User: The target is a glycerol dehydratase reactivase beta/small subunit family protein from Fusobacterium.
Target sequence: MDEFIGIHIHINKKIASNSVIKSIFWGIEEEGIPYKTYEIEEGNSDSLGYEASKISRLGVGIGVDDNYITLYYEKLNLGEALFKYKTLSKENILRSLGKNAARLIKGEPFTIPKD
Starting antibody Fv, heavy and light chains: VH: EVQLQESGPSLVKPSQTLSLTCSVTGDSITNGYWSWIRKFPGNKLEYMGYIGFEDHAYYHPSLKSRISITRDTSKNQYYLQLNSVTTEDTATYYCARILRGYWGQGTSVTVSS VL: DIVLTQSPATLSVTPGDSVSLSCRASQSVMLLLHWYQQKSHESPRLLIKYADTLDSGIPSRFSGSGSGTDFTLSINSVETEDFGMYFCQQTDGNTVTFGGGTKLEIK

In silico complex, binder last:
Amino acid sequence: MDEFIGIHIHINKKIASNSVIKSIFWGIEEEGIPYKTYEIEEGNSDSLGYEASKISRLGVGIGVDDNYITLYYEKLNLGEALFKYKTLSKENILRSLGKNAARLIKGEPFTIPKD
Amino acid sequence: EVQLQESGPSLVKPSQTLSLTCSVTGDSITNGYWSWIRKFPGNKLEYMGYIGFEDHAYYHPSLKSRISITRDTSKNQYYLQLNSVTTEDTATYYCARILRGYWGQGTSVTVSS
Amino acid sequence: DIVLTQSPATLSVTPGDSVSLSCRASQSVMLLLHWYQQKSHESPRLLIKYADTLDSGIPSRFSGSGSGTDFTLSINSVETEDFGMYFCQQTDGNTVTFGGGTKLEIK
């Protein structure tokens, strides 16, 4: 039984060493919710985020590939990401996705990235 | 400026319970997860666990049977209890907000008859 | 069960030397590797987070690099205030692990 309680982040291995993903981690850390990362060989951001949300005990998952990052809640259908942004977006946009994953768990209003 | 300060006894007898308090100012302990770490003689660090969102706590597996981390949000304090201590629990104990870089000054605890 | 192995255990240098400290993880931690300094009678001080990001207020002579399993902390032109212990640390959910440390001492 997986005893981790927090956000699950599924990351396609192709992007896992790219420093751009640190912005997601910073966003979550600023809101203070634990997260656990998984390097995945295959999958796009939607399938990764969808699967992560189903495994997370808190029902919140993030999917990352070299094109997009997605935020999923467990009750959303595949393709219905709560937020979806290009992976090579500005730092504040990527950070907002991490923040909103934590805020979803806490029941707090989402942040809307500027620009 | 977030500040953390440990308090508690500096000497505890074997088989007793070690109880420490971390007092936090400059931020609410409801924001984030708050940790206990200890440093043994010989400069080895051990992560003991944390308390966080909705009182979810994590404990290092080697301590799980005898550790408890709790909090009192009205006092903005969180606590460490370590039961059945032995001389091997002699260490400097730190409270910390890991990754935000906030650490207490540390409190030296000796377990001795 | 991630083990962090730091090398060397002790590094003796003269102020002004440039040095590199190694941390190797038993499995990939991606970029979730952080560096701390601890001087005698002081609390640990966060230097670098997420492999290469300098924490606020840390001098630029410190730098970090690496990803996956192999990580390096570099100090360009060591100053007398830099002597002490250096620890790497990883985070992955609720499993936080520290390396065994490298002691940086004056030659």
Everything said here about structure and binding comes from computation, not from measurement. The first candidate changes the starting design at three places: heavy-chain G to K at position 32 in CDR-H1, light-chain Y to N at position 50 in CDR-L2, and light-chain G to E at position 93 in CDR-L3. What happens?

Model: Computed binding goes down by a large margin, so the starting design remains the best design so far. In it, light-chain Y50 packs on the target's K22, F25 and W26, while light-chain G93 pairs backbone to backbone with the target's Y35. Heavy-chain G32 only grazes the target's G32. The candidate's pose is too uncertain to show what the new residues do. Asparagine offers no aromatic ring to F25 and W26, which may be part of the trouble, but three mutations arrive together and none can be singled out.

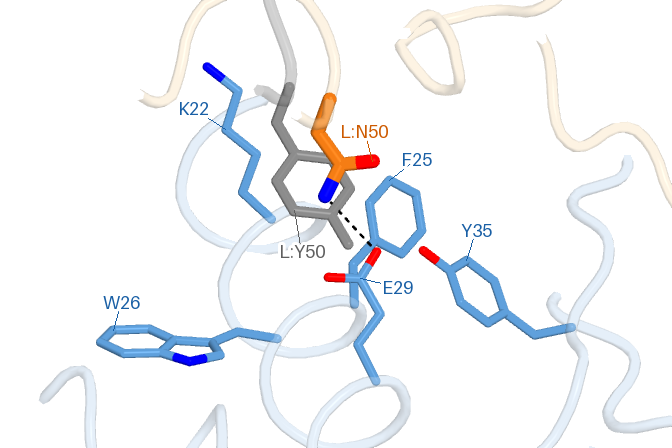
Light-chain Y to N at position 50, with the old side chain in gray, the new one in orange and target residues K22, F25, W26, E29 and Y35 in blue. These views use one predicted model apiece and draw its polar contacts as dashes; the text follows the consensus of the predictions, so the two can differ.

User: The next candidate also starts from that design: heavy-chain Y to H at position 33 in CDR-H1, heavy-chain L to Y at position 99 in CDR-H3, and light-chain G to S at position 93. Does a smaller residue at 93 help?

Model: The trio is predicted to destabilize the complex strongly, and it is set aside. Before the change, heavy-chain Y33 hydrogen-bonds to the target's E29 and packs on its P34, and L99 lies against E29 too. Light-chain G93 makes the backbone pairing with Y35. Again the model finds no placement it can trust, so the new contacts are unknown. Serine at 93 is far smaller than glutamate, yet its effect can't be separated from the two heavy-chain mutations.

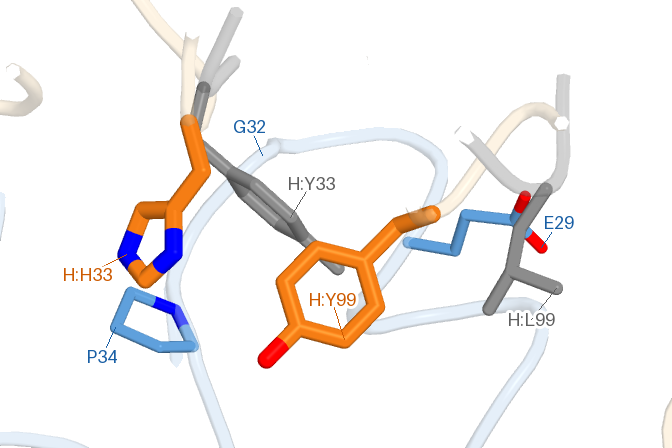
Heavy-chain Y to H at position 33 and L to Y at position 99, near target residues E29, G32 and P34.

User: Now three light-chain mutations on the best design so far: L to Y at position 32 in CDR-L1, Y to N at position 50, and D to P at position 92 in CDR-L3. What do they do?

Model: Another large drop in computed binding; the starting design still leads. There, L32 packs on the target's F25, Y35 and T37, Y50 covers K22, F25 and W26, and D92 rests against K36. The candidate yields no dependable pose, so none of the replacements can be given a contact. Proline removes the negative charge beside K36, and asparagine removes the ring beside W26. Either could plausibly hurt, and the prediction doesn't say which matters more.

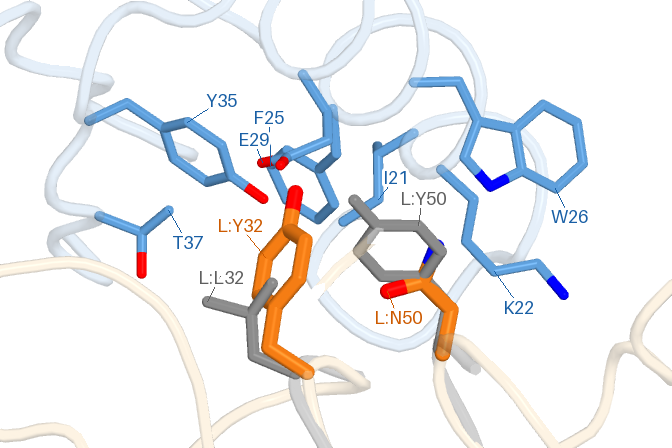
Light-chain L to Y at position 32 and Y to N at position 50, laid onto the earlier design's pose, with target residues F25, W26, Y35 and T37 among those drawn.

User: This one combines heavy-chain G to W at position 52 and H to Y at position 56, both in CDR-H2, with light-chain M to V at position 30 in CDR-L1. How does it fare?

Model: Computed binding goes up, and all three mutations are carried forward. Heavy-chain G52 had no steady contact; W52 now packs on the target's I33, P34 and L58. Y56 stays against I5, as H56 did. Light-chain V30 keeps I11, T37 and E39, gives up A16 and gains F25. The broad new contact from W52 is a likely contributor, since a large aromatic suits a nonpolar loop, but the mutations were not tested apart.

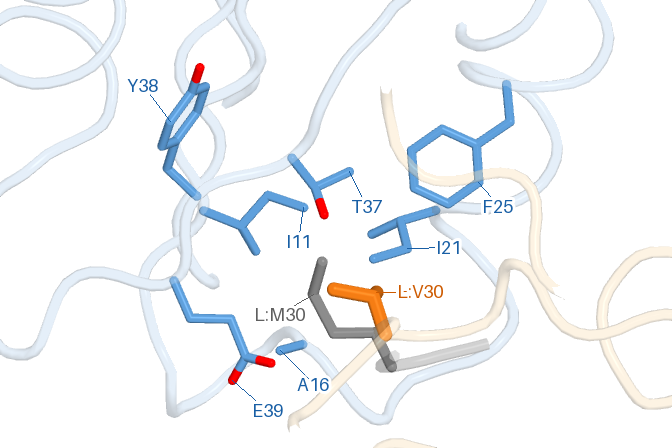
Light-chain M to V at position 30, with target residues I11, A16, F25, T37 and E39 among those drawn.

User: On that design, take three light-chain mutations: L to M at position 31 in CDR-L1, T to A at position 53 in CDR-L2, and D to A at position 92. Are those polar side chains needed?

Model: Together the mutations are predicted to destabilize the complex severely, so they are dropped. In the best design so far, D92 packs on the target's K36 and T37 and hydrogen-bonds to T37, both its side chain and its backbone. A92 merely skims those residues. T53 loses its hydrogen bond to K22 on becoming alanine, and M31 trades S19 for N18 and F25 while keeping I21. The lost polar contacts probably cost something, though their separate shares are unknown.

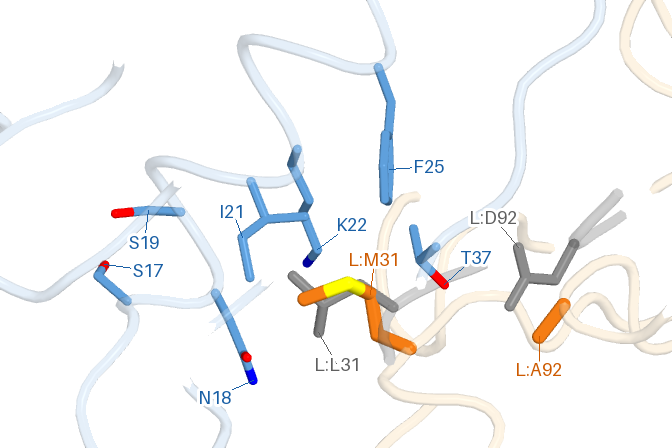
Light-chain L to M at position 31 and D to A at position 92, with target residues I21, K22, F25 and T37 among those drawn.

User: Next, heavy-chain L to W at position 99 and R to S at position 100, both in CDR-H3, plus light-chain N to T at position 94 in CDR-L3. Does the bigger ring at 99 pay off?

Model: Not in this company: computed binding falls a long way, and the best design so far is unchanged. W99 still packs on the target's E29, just as L99 did, and T94 still packs on F4. R100, however, had a hydrogen bond to the backbone of E30, and S100 reaches nothing steadily. Heavy-chain R97 also loses its salt bridge with E29. Losing arginine's contacts beside these acidic residues is a reasonable suspect, not a proven cause.

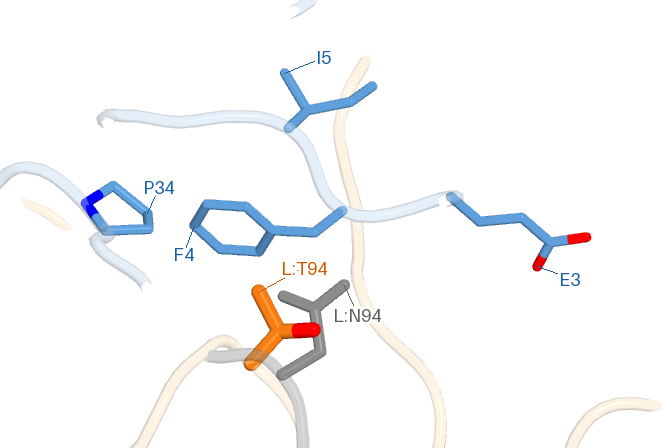
Light-chain N to T at position 94, near target residues E3, F4, I5 and P34.

User: A single mutation this time, light-chain V to K at position 30. Could lysine make use of E39?

Model: It is predicted to destabilize the complex by a wide margin, and V30 stays. K30 does rest against the target's E39, but the contacts V30 had with I11, F25 and T37 disappear. Nearby, light-chain S28 also loses its hydrogen bond to E39. With only one mutation made, the drop belongs to it. The likely reason is that a charged side chain is a poor partner for the nonpolar I11 and F25.

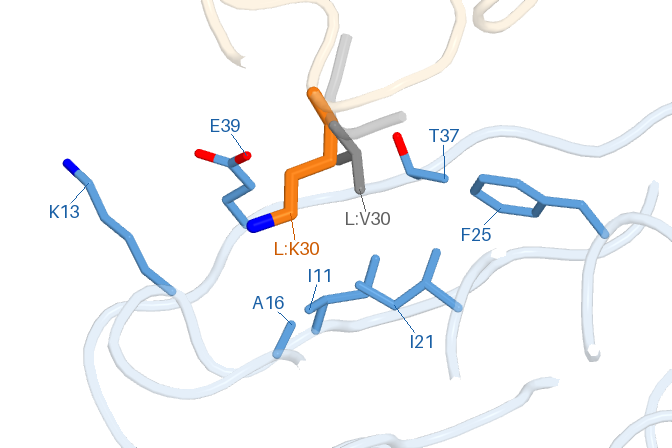
Light-chain V to K at position 30, with target residues I11, F25, T37 and E39 among those drawn.

User: What about the opposite charge at that position? This candidate has light-chain V to E at position 30, with heavy-chain F to L at position 53 in CDR-H2 and R to G at position 100.

Model: Computed binding again goes down sharply, and the candidate is rejected. The antibody also lands elsewhere on the target: E30 packs on Y85 and I93, L53 on Y73, and G100 just grazes E80. In the best design so far, V30 sits against I11, F25, T37 and E39, and R100 hydrogen-bonds to the backbone of E30. Because the whole pose moves, the new contacts can't be compared one for one with the old, and no single mutation can be blamed.

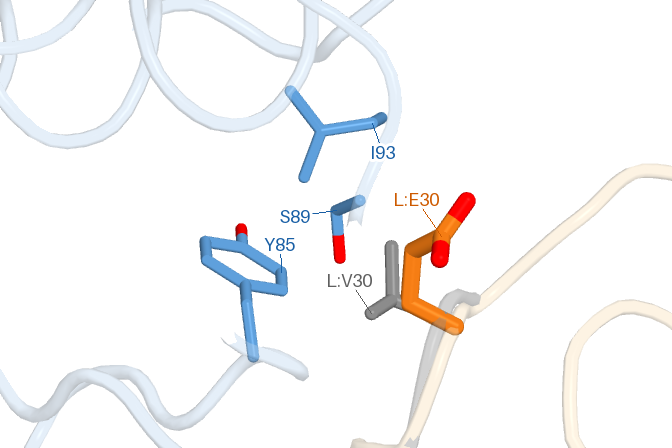
Light-chain V to E at position 30, with the old binder laid onto the new pose, near target residues Y85, S89 and I93.

User: Back to one mutation: light-chain N to D at position 94. Does the added charge matter?

Model: Hardly at all; computed binding stays about level, and N94 is retained. D94 packs on the target's F4 just as N94 does. Two contacts elsewhere fade, heavy-chain Y33 with G32 and light-chain L31 with S19, without a clear effect on the prediction. Keeping the F4 contact may be why the swap is tolerated.

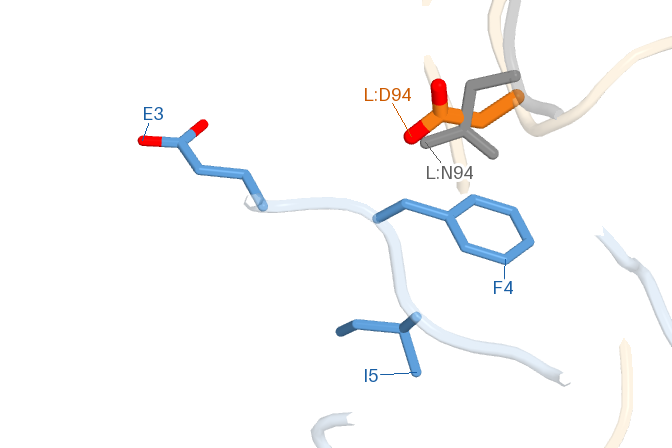
Light-chain N to D at position 94, near target residues E3, F4 and I5.

User: Then heavy-chain Y to H at position 50 in CDR-H2, heavy-chain R to L at position 100, and light-chain T to D at position 91 in CDR-L3, all on the best design so far?

Model: The set brings a large predicted loss, so nothing is carried forward. Y50 packs on the target's P34, whereas H50 only brushes it. R100 gives up its hydrogen bond to the backbone of E30, and L100 makes just a marginal contact with W26. D91 places a negative charge close to E29, also negative, which is probably unfavorable. New heavy-chain contacts with K106 don't make up for the set as a whole.

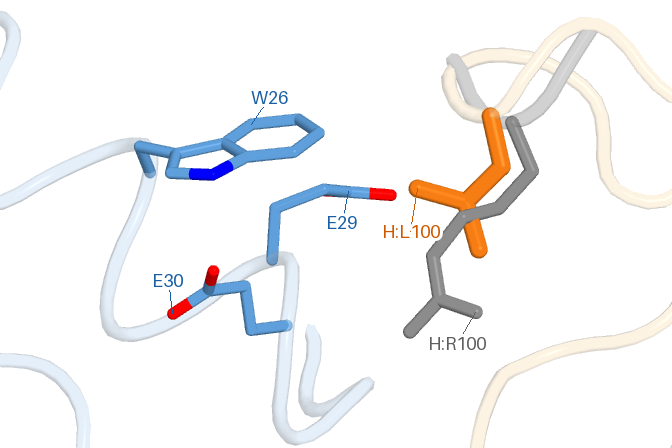
Heavy-chain R to L at position 100, near target residues W26, E29 and E30.

User: Heavy-chain position 32 comes up again, now alone: G to L. Can a nonpolar side chain find something to hold there?

Model: Very little, and computed binding is essentially unchanged, so G32 stays. The glycine has only a marginal contact with the target's G32; L32 adds an equally slight one with E31. That fits the flat result: the larger side chain gains no substantial partner.

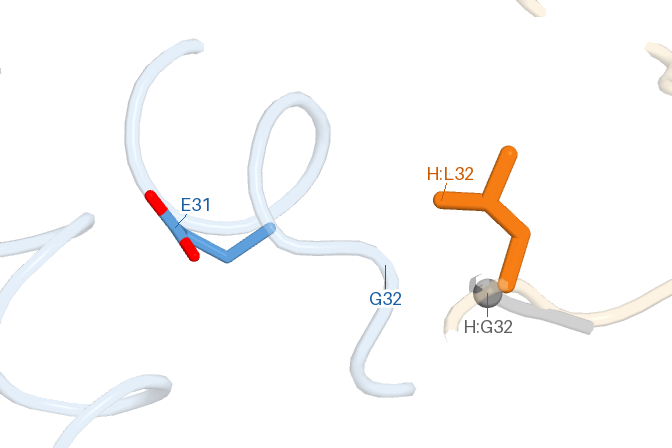
Heavy-chain G to L at position 32, near target residues E31 and G32.

User: Three light-chain mutations follow: S to F at position 28 and L to I at position 31, both in CDR-L1, and Y to I at position 50. Is isoleucine enough at 50?

Model: This combination is predicted to destabilize the complex heavily, and it is discarded. I50 still packs on the target's K22, F25 and W26, so the contact list alone doesn't condemn it. F28 packs on E39 but lacks the hydrogen bond S28 made there. I31 leaves S19 and I21 for N18, K22 and F25, and V30 loses F25 and E39. The contacts don't fully explain so large a fall.

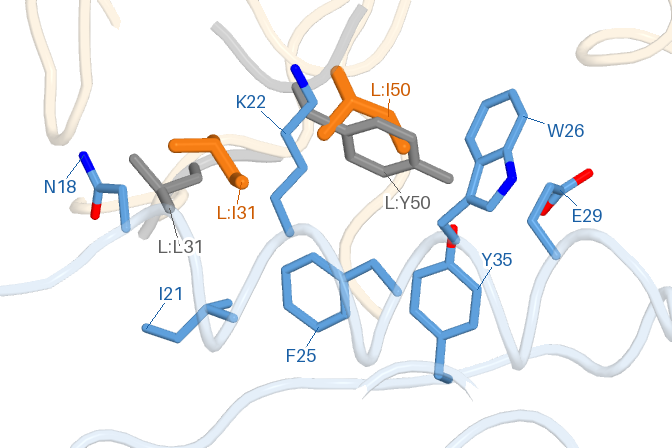
Light-chain L to I at position 31 and Y to I at position 50, with target residues I21, K22, F25 and W26 among those drawn.

User: Now only heavy-chain Y to I at position 33. What becomes of the contact with P34?

Model: It survives, and computed binding goes up; I33 joins the best design so far. Like Y33, I33 packs on the target's G32 and P34. Heavy-chain F53 also picks up K106, and R97 hydrogen-bonds to the backbone of E29, while Y56 lets go of I5. A compact nonpolar side chain appears to suit P34 well, and here the gain traces to one mutation.

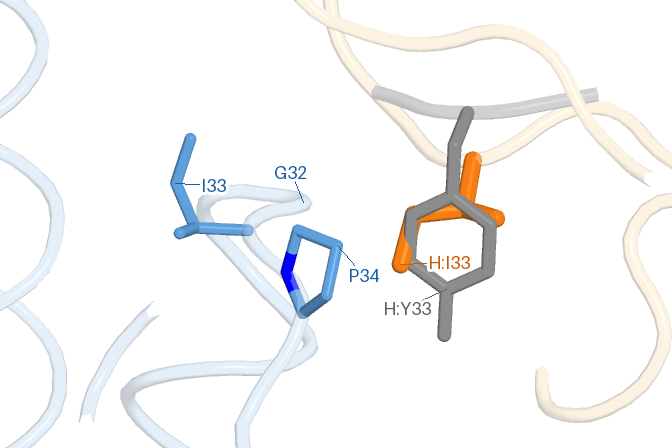
Heavy-chain Y to I at position 33, near target residues G32, I33 and P34.

User: On top of that, heavy-chain F to Y at position 53, light-chain S to F at position 28, and light-chain D to N at position 92?

Model: Computed binding goes down, though less drastically than in the steepest drops, and the previous design is kept. Y53 holds its contacts with the target's I33 and K106 and adds a hydrogen bond to the backbone of K106. N92 keeps both hydrogen bonds to T37 but no longer packs on K36. F28 rests on A16 and E39 without the hydrogen bond S28 made to E39. Losing negative charge near K36 may count against N92, but the mutations aren't separated.

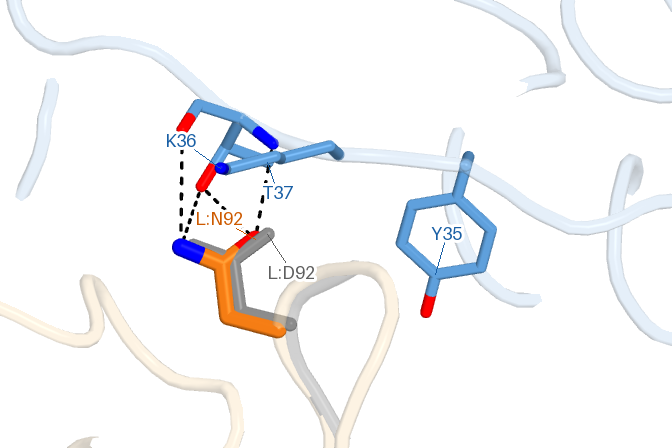
Light-chain D to N at position 92, near target residues Y35, K36 and T37.

User: And heavy-chain E to G at position 54 in CDR-H2, light-chain T to D at position 53, and light-chain V to Y at position 96 in CDR-L3?

Model: The trio is predicted to stabilize the complex, and it becomes the best design so far. T53 hydrogen-bonds to the target's K22 and packs on W26; D53 forms a salt bridge with K22 instead. Y96 barely meets P34, and position 54 has no steady contact before or after. Opposite charges make D53 the most readable contribution, but the other two mutations could also play a part.

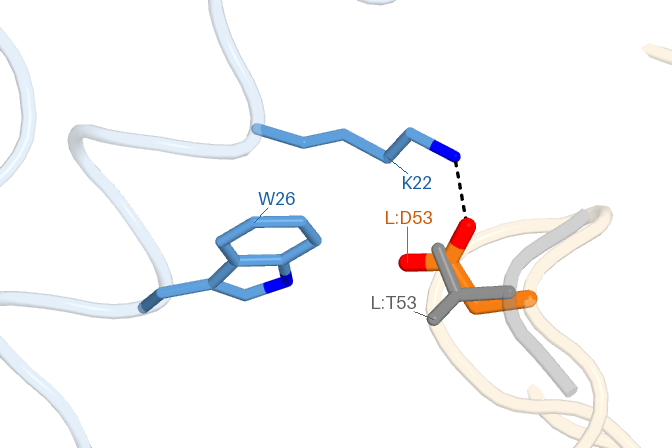
Light-chain T to D at position 53, near target residues K22 and W26.

User: Which design stands at the end, and what does this target want from a binder?

Model: The last candidate is the best overall, with computed binding far above the starting design's.
Final heavy and light chains: VH: EVQLQESGPSLVKPSQTLSLTCSVTGDSITNGIWSWIRKFPGNKLEYMGYIWFGDYAYYHPSLKSRISITRDTSKNQYYLQLNSVTTEDTATYYCARILRGYWGQGTSVTVSS VL: DIVLTQSPATLSVTPGDSVSLSCRASQSVVLLLHWYQQKSHESPRLLIKYADDLDSGIPSRFSGSGSGTDFTLSINSVETEDFGMYFCQQTDGNTYTFGGGTKLEIK

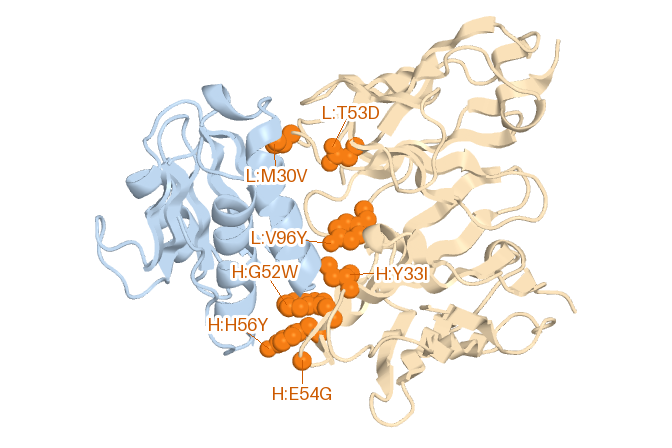
The whole final complex, with the target in pale blue, the binder in pale orange and the side chains that differ from the start as orange spheres.

The predictions favor a nonpolar light-chain residue at position 30, against I11 and F25. Valine works there, lysine alone is costly, and glutamate appears only in a failing set. Beside it, L31 and L32 are best left alone, since every set that changes them falls.

Around K22, they favor acidic light-chain residues: D52 and D53 both form salt bridges with it in the final model. Y50 covers K22, F25 and W26, and sets replacing it with asparagine or isoleucine all do badly. D92 serves K36 and T37; proline, alanine and asparagine there all come in losing sets. G93 is best kept for its backbone pairing with Y35, while N94 tolerates aspartate against F4.

On the heavy chain, a compact nonpolar residue at 33 suits P34, and W52 adds nonpolar contact with I5, I33 and P34. R100 forms a salt bridge with E29, and every set that removes this arginine drops sharply. Position 32 gains nothing from leucine.

So the predictions favor nonpolar side chains on the nonpolar patches, acids facing K22 and K36, and a base near E29. They advise against charge at light-chain 30 and, more tentatively, against added acid near E29. Where mutations came together, these lessons remain provisional.